# Substitutions in a minibinder against a ChrR-like cupin

The target was a ChrR-like cupin domain-containing protein from Rathayibacter.

Target sequence: MLNQSEHSVPVLFRTLANGGFGESALTFEPLTSDGRSGVEIHRLYTAAETGGSAAAVVRYLPGATAKTHRHTGHELIYVVSGELETEAGRHPAGSLLSLSPDSVHTPRSPLGCLALVVWEKAVQPL

Starting binder: QKSEEEYQKEFAILFMQIIFFLIKKAGGKPKPAERVFKTLLKLFPGNEEIKKAYEAFKKGDYEKLEFYYKKLAQ

This is the structural model for those sequences.
């Protein structure tokens, strides 16, 4: 039983969050549109910068809610921690939600959550 | 069923995919891609492979950047 191969084998990964998961290092601003309460945003880029898409890290504090609202474009939501509730149910960490243009939803997060959100603007008919 | 660490890994992989999308769309070292990278570094401050990937991005060494991305995705 020689451990030289085990010692010399590179660790294929280190723990990804080996210095902790740094959510607290991000700067969040309140996101209050659509009657949102307890929702904060750290913007990654805007549609103006890319010609059509935007992305952000969104934090729902415990008890966060929003009023029912309509999406104008496609939206992807990946829940990294906590839980997001919608009309389709409870979406815990690991959930990927795809919201079609013109869909309507009323999100809330009683326990809080952190998510990556990517938006695309819908093409407006003439 | 997945651990918190596995969900965080998927999160990091998504950030890297966004970075590659932005590079492919705009070329060079687009400011939005660097901003996404800096956020990724803040989210995972102890991860040496993410740090090495960022150094490759800063140098414009996209072959090496892809190498570190693939290591993260394994």
């Amino acid at each position: 039983m020689l451990n030289q191969s085990e010692h010399s084998v590179p660790v294929l990964f280190r723990t990804l969050a080996n210095g902790g998961f740094g959510e607290s290092a991000l700067t969040f601003e309140p996101l209050t549109s659509d009657g949102r309460s307890g929702v904060e945003i750290h913007r990654l880029y805007t549609a103006a910068e890319t010609g059509g898409s935007a992305a952000a890290v969104v934090r729902y504090l415990p008890g966060a809610t929003a009023k029912t609202h309509r999406h104008t474009g496609h939206e992807l939501i990946y829940v990294v921690s906590g839980e997001l509730e919608t009309e389709a149910g409870r979406h815990p960490a690991g959930s990927l939600l795809s919201l079609s243009p013109d869909s309507v939803h009323t999100p809330r997060s009683p326990l809080g959550c952190l998510a990556l959100v990517v938006w695309e603007k819908a093409v407006q008919p003439l | 069923q997945k651990s918190e660490e596995e969900y965080q890994k998927e999160f990091a992989i998504l950030f890297m995919q966004i970075i590659f999308f932005l590079i492919k769309k705009a070329g060079g070292k687009p400011k939005p891609a660097e901003r996404v990278f800096k956020t990724l570094l803040k989210l995972f401050p102890g991860n040496e492979e993410i740090k090495k990937a960022y150094e490759a991005f800063k140098k414009g060494d996209y072959e090496k950047l892809e190498f570190y991305y693939k290591k993260l995705a394994q």

All structures and outcomes here were computed, not measured by experiment.

## 1. F44T and L72E

Binder Phe44, in a loop, lay against target Leu16, Ala17 and Phe21, while Leu72 in helix 4 grazed Leu16. The predicted interface with F44T and L72E was far worse than that of the parent, the best design so far. No reliable pose emerged. Both substitutions removed hydrophobic bulk near target Leu16, so either could have been responsible.

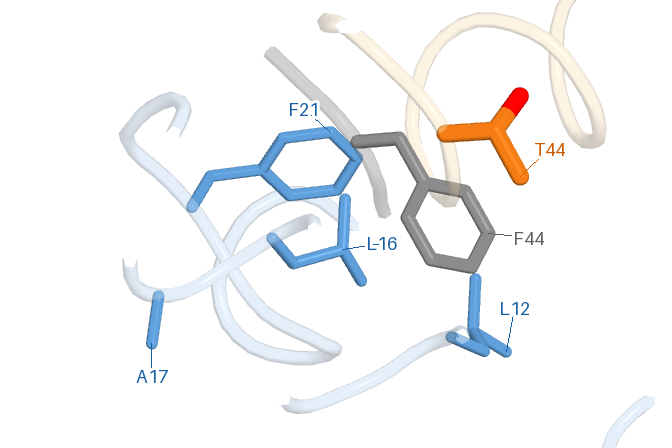
F44T near target Leu16, Ala17 and Phe21, with the old side chain gray, the new one orange and target residues blue. The close-ups each come from a single predicted structure, whose polar contacts are dashed; some don't hold up in repeat predictions, and the text doesn't count them.

## 2. Q8N and P30S

Binder Gln8, in helix 1, rested on target Phe21, and the loop residue Pro30 had no consistent target contact. Q8N with P30S was likely a large setback. The binder could not be placed confidently. Asparagine is shorter and less suited to a helix, and serine may have loosened the loop, but the two effects were not separated.

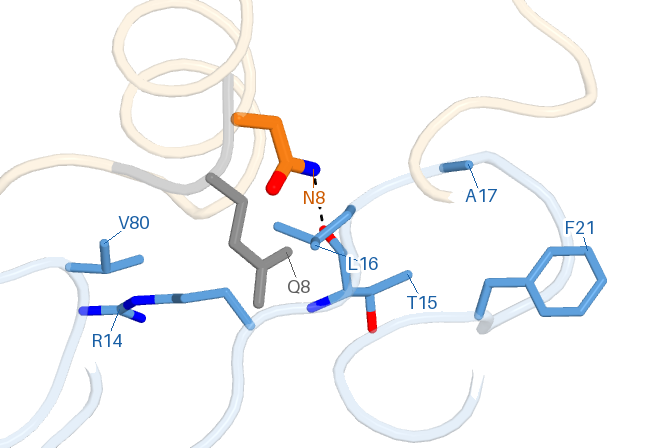
Q8N with target Thr15, Leu16, Phe21 and Val80.

## 3. V36I

Binder Val36, in helix 2, sat against Tyr45 on a target strand. Modeling suggested that V36I greatly loosened binding relative to the parent. The pose became uncertain. Isoleucine adds only one carbon, so there may have been little spare room here.

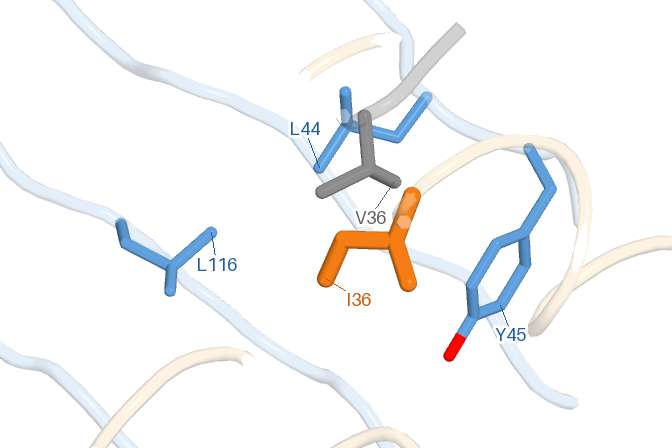
V36I beside target Leu44, Tyr45 and Leu116.

## 4. A12Y

Binder Ala12, in helix 1, touched target Leu16. With A12Y introduced, predicted affinity fell sharply. No dependable complex was obtained. A phenol ring probably could not fit where a methyl group had sufficed.

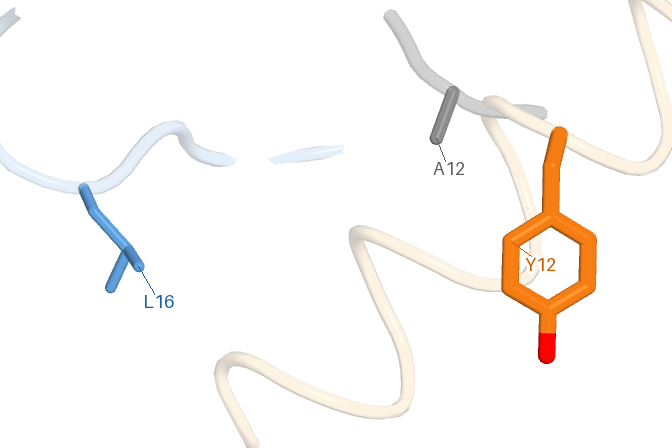
A12Y next to target Leu16.

## 5. K42F

Binder Lys42, in helix 2, leaned on Leu26 in a target loop. Predicted binding after K42F was much weaker. The model gave no trustworthy pose. Lysine can lay its flexible carbon chain on leucine while keeping its charge in water, an arrangement a rigid ring may not have matched.

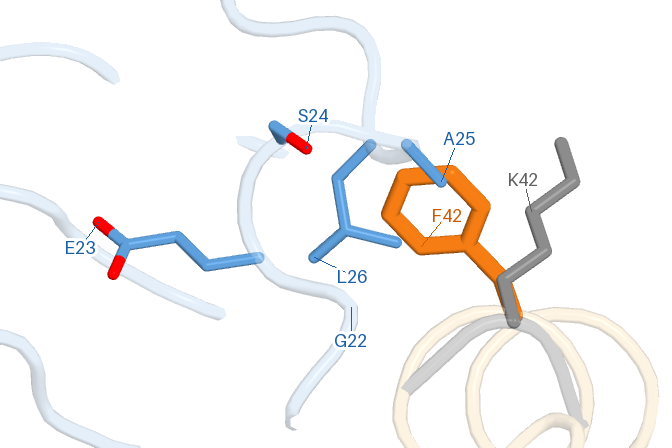
K42F laid onto the parent's pose, near target Ala25 and Leu26.

## 6. F15E

Binder Phe15, in helix 1, contacted Leu44 and Leu116 on the target's strands. The modeled interface for F15E was far poorer than the parent's. Its placement was unreliable. Burying a carboxylate between leucines, without a polar partner, was probably too costly.

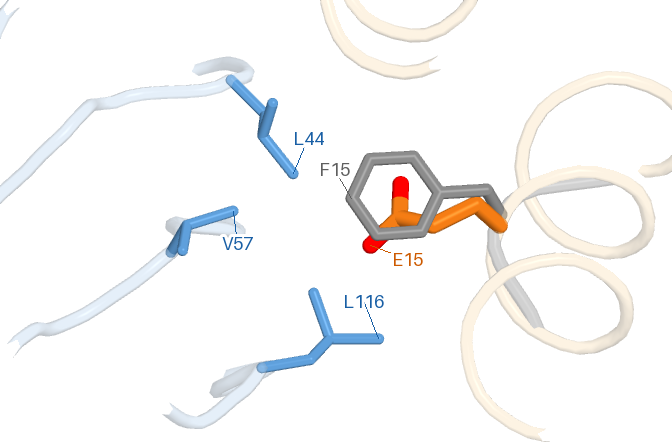
F15E overlaid on the parent's pose, with target Leu44, Val57 and Leu116.

## 7. Q8L

Binder Gln8 offered a polar side chain to the ring of target Phe21. Q8L was likely a large improvement, and this candidate became the parent. Leu8 kept the Phe21 contact, and binder Glu10 gained packing against target Tyr78. Leucine favors helices and has no amide to strip of water, which plausibly suited this aromatic surface.

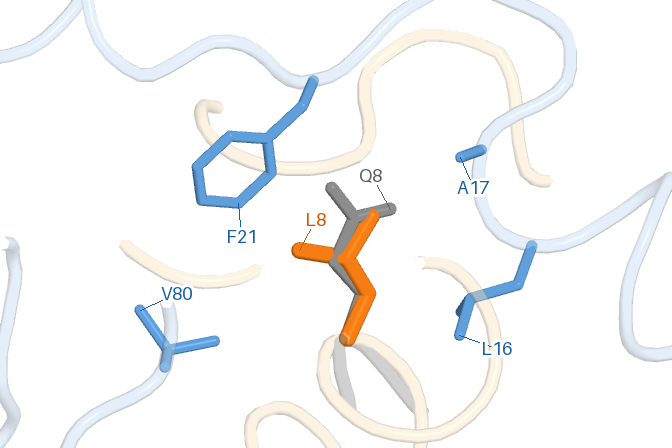
Q8L with target Leu16, Ala17, Phe21 and Val80.

## 8. F11N

Binder Phe11, in helix 1, nestled among target Phe21, Val57, Tyr78, Val80 and Leu116. The modeling indicated that F11N loosened binding severely. No convincing pose remained. A small amide presumably left this hydrophobic pocket underfilled.

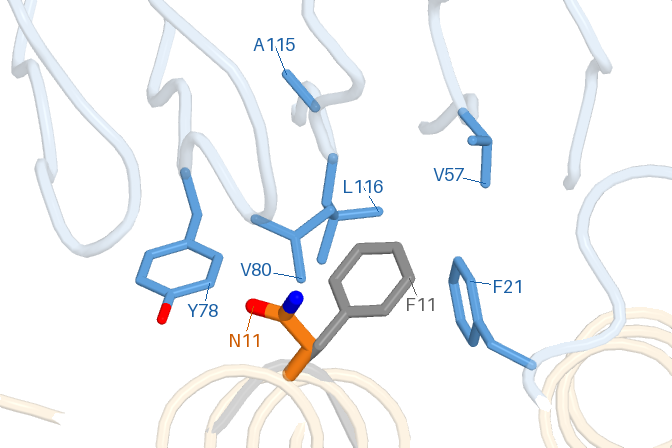
F11N placed on the parent's pose, among target Phe21, Val57, Tyr78, Val80 and Leu116.

## 9. R35W and K71R

Binder Arg35, in helix 2, hydrogen-bonded to the backbone of target Leu44 and formed a salt bridge with target Glu49. Lys71 in helix 4 only brushed target Leu12. With R35W and K71R introduced, computed affinity dropped steeply. The binding mode was unresolved. Tryptophan cannot form that salt bridge, making it the likelier cause, though it was not tested alone.

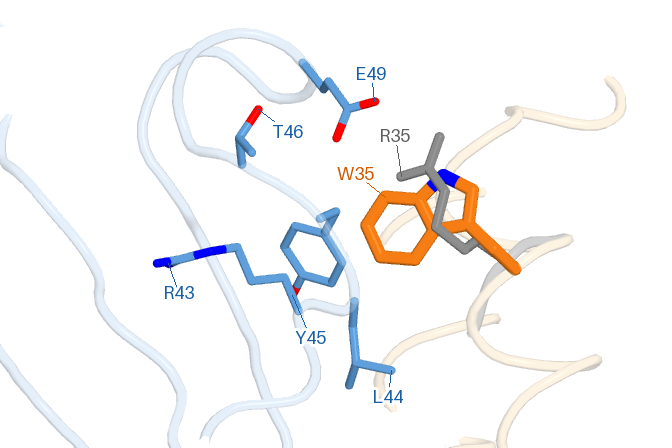
R35W superposed on the parent's pose, near target Leu44, Tyr45 and Glu49.

## 10. K42P and K71V

Binder Lys42 lay on target Leu26, and Lys71 skimmed Leu12. Binding after K42P and K71V was predicted to be much weaker. Pro42 met target Ala25 instead, Val71 made no lasting contact, and binder Thr39 lost its packing on Leu26. Proline may have distorted helix 2. Like phenylalanine, it also lacks lysine's flexible, charged chain, although K71V could have contributed.

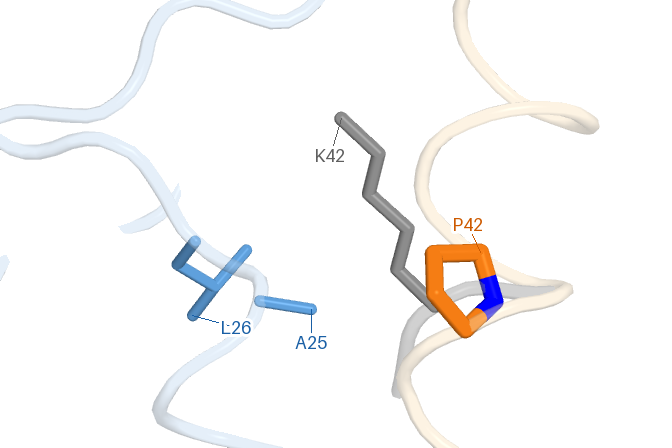
K42P beside target Ala25 and Leu26.

## 11. L43M

Binder Leu43, at the end of helix 2, packed against target Phe21 and Leu26 and shared a backbone hydrogen bond with Gly22. The predicted interface for L43M fell far short of the parent's. No firm pose was found. Methionine is also hydrophobic, so leucine's branched shape may have mattered against this loop.

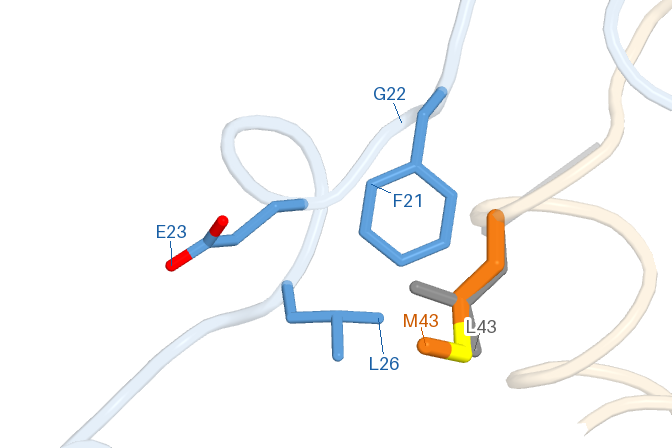
L43M laid onto the parent's pose, with target Phe21, Gly22 and Leu26.

## 12. E10R

Binder Glu10, in helix 1, both hydrogen-bonded to and rested on target Tyr78. E10R was likely a wash, and the parent was retained. Arg10 kept the packing but not the hydrogen bond. Since charge reversal was tolerated, contact with the ring may have counted for more than that bond.

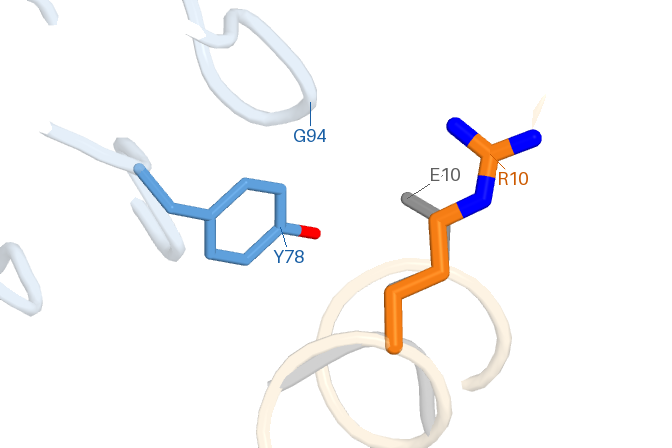
E10R near target Tyr78 and Gly94.

## 13. E5A

In the parent, binder Glu5 of helix 1 made only glancing contact with target Phe13 and Leu16. The modeled complex suggested that E5A loosened binding. Ala5 still grazed Phe13. So small a change in contacts did not explain the decline.

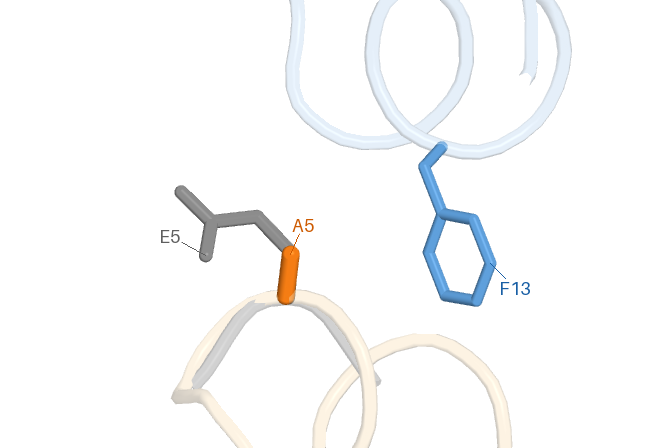
E5A next to target Phe13.

## 14. F11V and T39D

Binder Phe11 filled the pocket bounded by target Phe21, Val57, Tyr78, Val80 and Leu116. Thr39, in helix 2, touched target Leu26 and Leu44 and hydrogen-bonded to His42. With F11V and T39D introduced, expected affinity fell a long way. The complex was not modeled with confidence. Valine, like asparagine, was probably too small for the pocket, but placing aspartate between leucines could also have hurt.

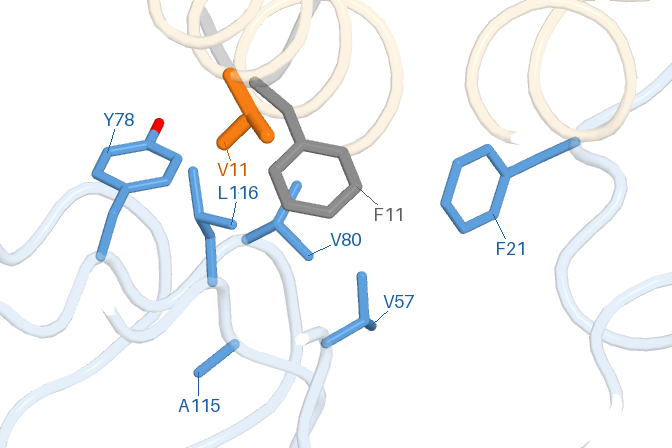
F11V overlaid on the parent's pose, among target Phe21, Val57, Tyr78, Val80 and Leu116.

## 15. L8I and L72A

Binder Leu8 covered target Phe21, while Leu72 lightly touched Leu12 and Leu16. Predicted binding after L8I and L72A was far weaker. No credible pose resulted. Isoleucine branches closer to the backbone and may have fitted poorly, or alanine may have weakened the binder's own packing. Leu72 had also been replaced in the first candidate, but never alone.

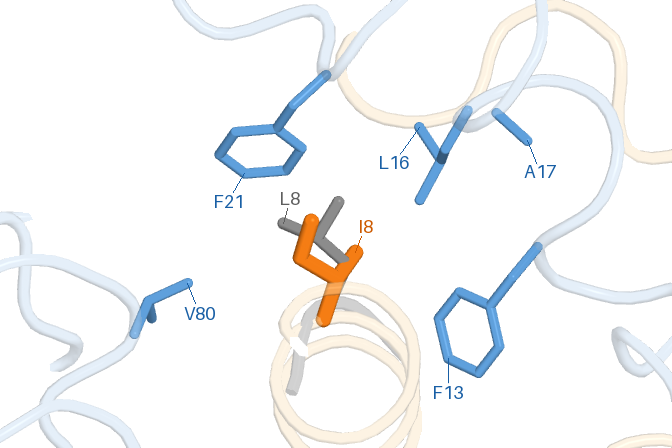
L8I with target Phe13, Leu16, Phe21 and Val80.

## 16. N47L

Binder Asn47, in the loop after helix 2, was in marginal contact with target Thr15 and Leu16. The computed interface for N47L was worse than the parent's. Leu47 packed on Leu16, but target Tyr78 lost both its hydrogen bond to the backbone of binder Tyr7 and its packing with Glu10. The new contact may have come at the price of shifting helix 1.

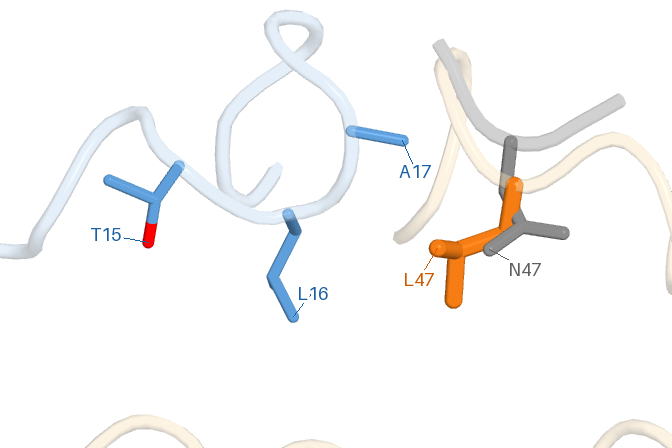
N47L near target Thr15, Leu16 and Ala17.

## 17. F15L and E49V

Binder Phe15 spanned target Leu44 and Leu116, and binder Glu49, in helix 3, scarcely reached Leu12. F15L with E49V was likely an improvement, and both were carried forward in the new parent. Leu15 retained only the Leu116 contact, and Val49 grazed target Val11. Binder Leu8 gained contact with Leu16, while Glu10 and Phe11 stopped packing on Tyr78.

Unlike glutamate, leucine kept position 15 hydrophobic, and its smaller size may have let the helix resettle. The contacts did not clearly explain the gain, and neither substitution could be credited alone.

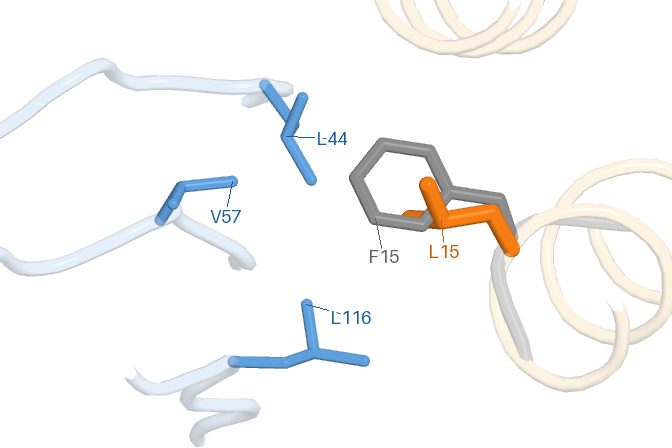
F15L beside target Leu44, Val57 and Leu116.

## 18. Y7I

Binder Tyr7, in helix 1, lay on target Ala93 and Gly94, and its backbone hydrogen-bonded to Tyr78. The modeled complex suggested that Y7I tightened binding, and the substitution was kept. Ile7 lost the hydrogen bond but packed against Tyr78 and Val80 as well as Ala93 and Gly94. Binder Lys2 gained a hydrogen bond to the Gly94 backbone and Glu10 packed on Tyr78 again, while Glu5 and Leu8 lost their packing on Leu16. The compact, branched side chain probably fitted this hydrophobic strand surface more closely.

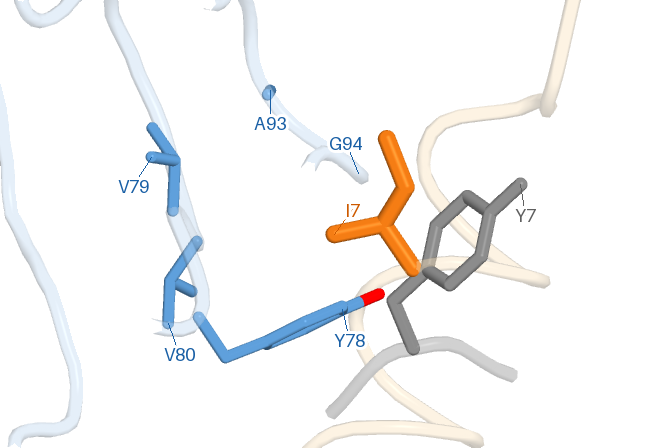
Y7I with target Tyr78, Val80, Ala93 and Gly94.

## What the target wants from a binder

The best design overall carried Y7I, Q8L, F15L and E49V. It had a confidently modeled interface and was predicted to bind far better than the starting binder.

Final binder: QKSEEEILKEFAILLMQIIFFLIKKAGGKPKPAERVFKTLLKLFPGNEVIKKAYEAFKKGDYEKLEFYYKKLAQ

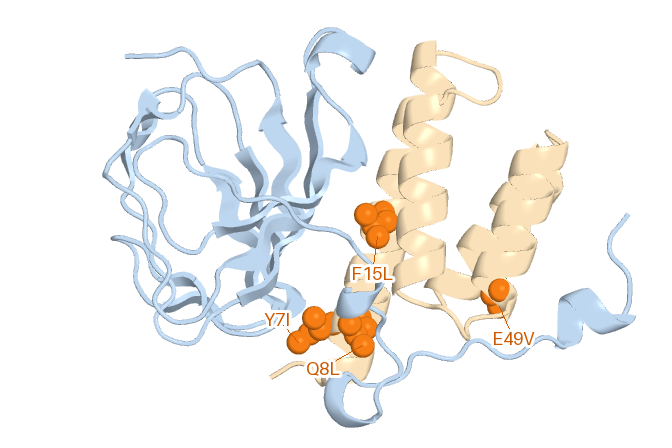
The final complex, with the target pale blue, the binder pale orange and side chains that differ from the start as orange spheres.

The predictions favored a closely fitted hydrophobic face on binder helix 1. This meant isoleucine at position 7 against target Tyr78 and Val80, leucine at 8 on Phe21, and a large aromatic at 11 between Phe21, Val80 and Leu116. Position 15, facing Leu116, suited a nonpolar residue, and position 12 was better small. Position 10 accepted either glutamate or arginine.

Along binder helix 2 and the following loop, the predictions favored the original residues. Arg35 paired with target Glu49 and the Leu44 backbone, Val36 sat on Tyr45, and Thr39 bonded to His42. Lys42 and Leu43 covered target Leu26, and Phe44 met Phe21. The evidence for binder positions 35, 39 and 44 came only from paired substitutions.

The predictions argued against polar or charged groups in the hydrophobic center, a smaller side chain at binder position 11, and added bulk at 12 or 36. Extra hydrophobic character was not enough by itself, since K42F and N47L both lowered predicted affinity, and even the conservative V36I and L43M were poorly tolerated.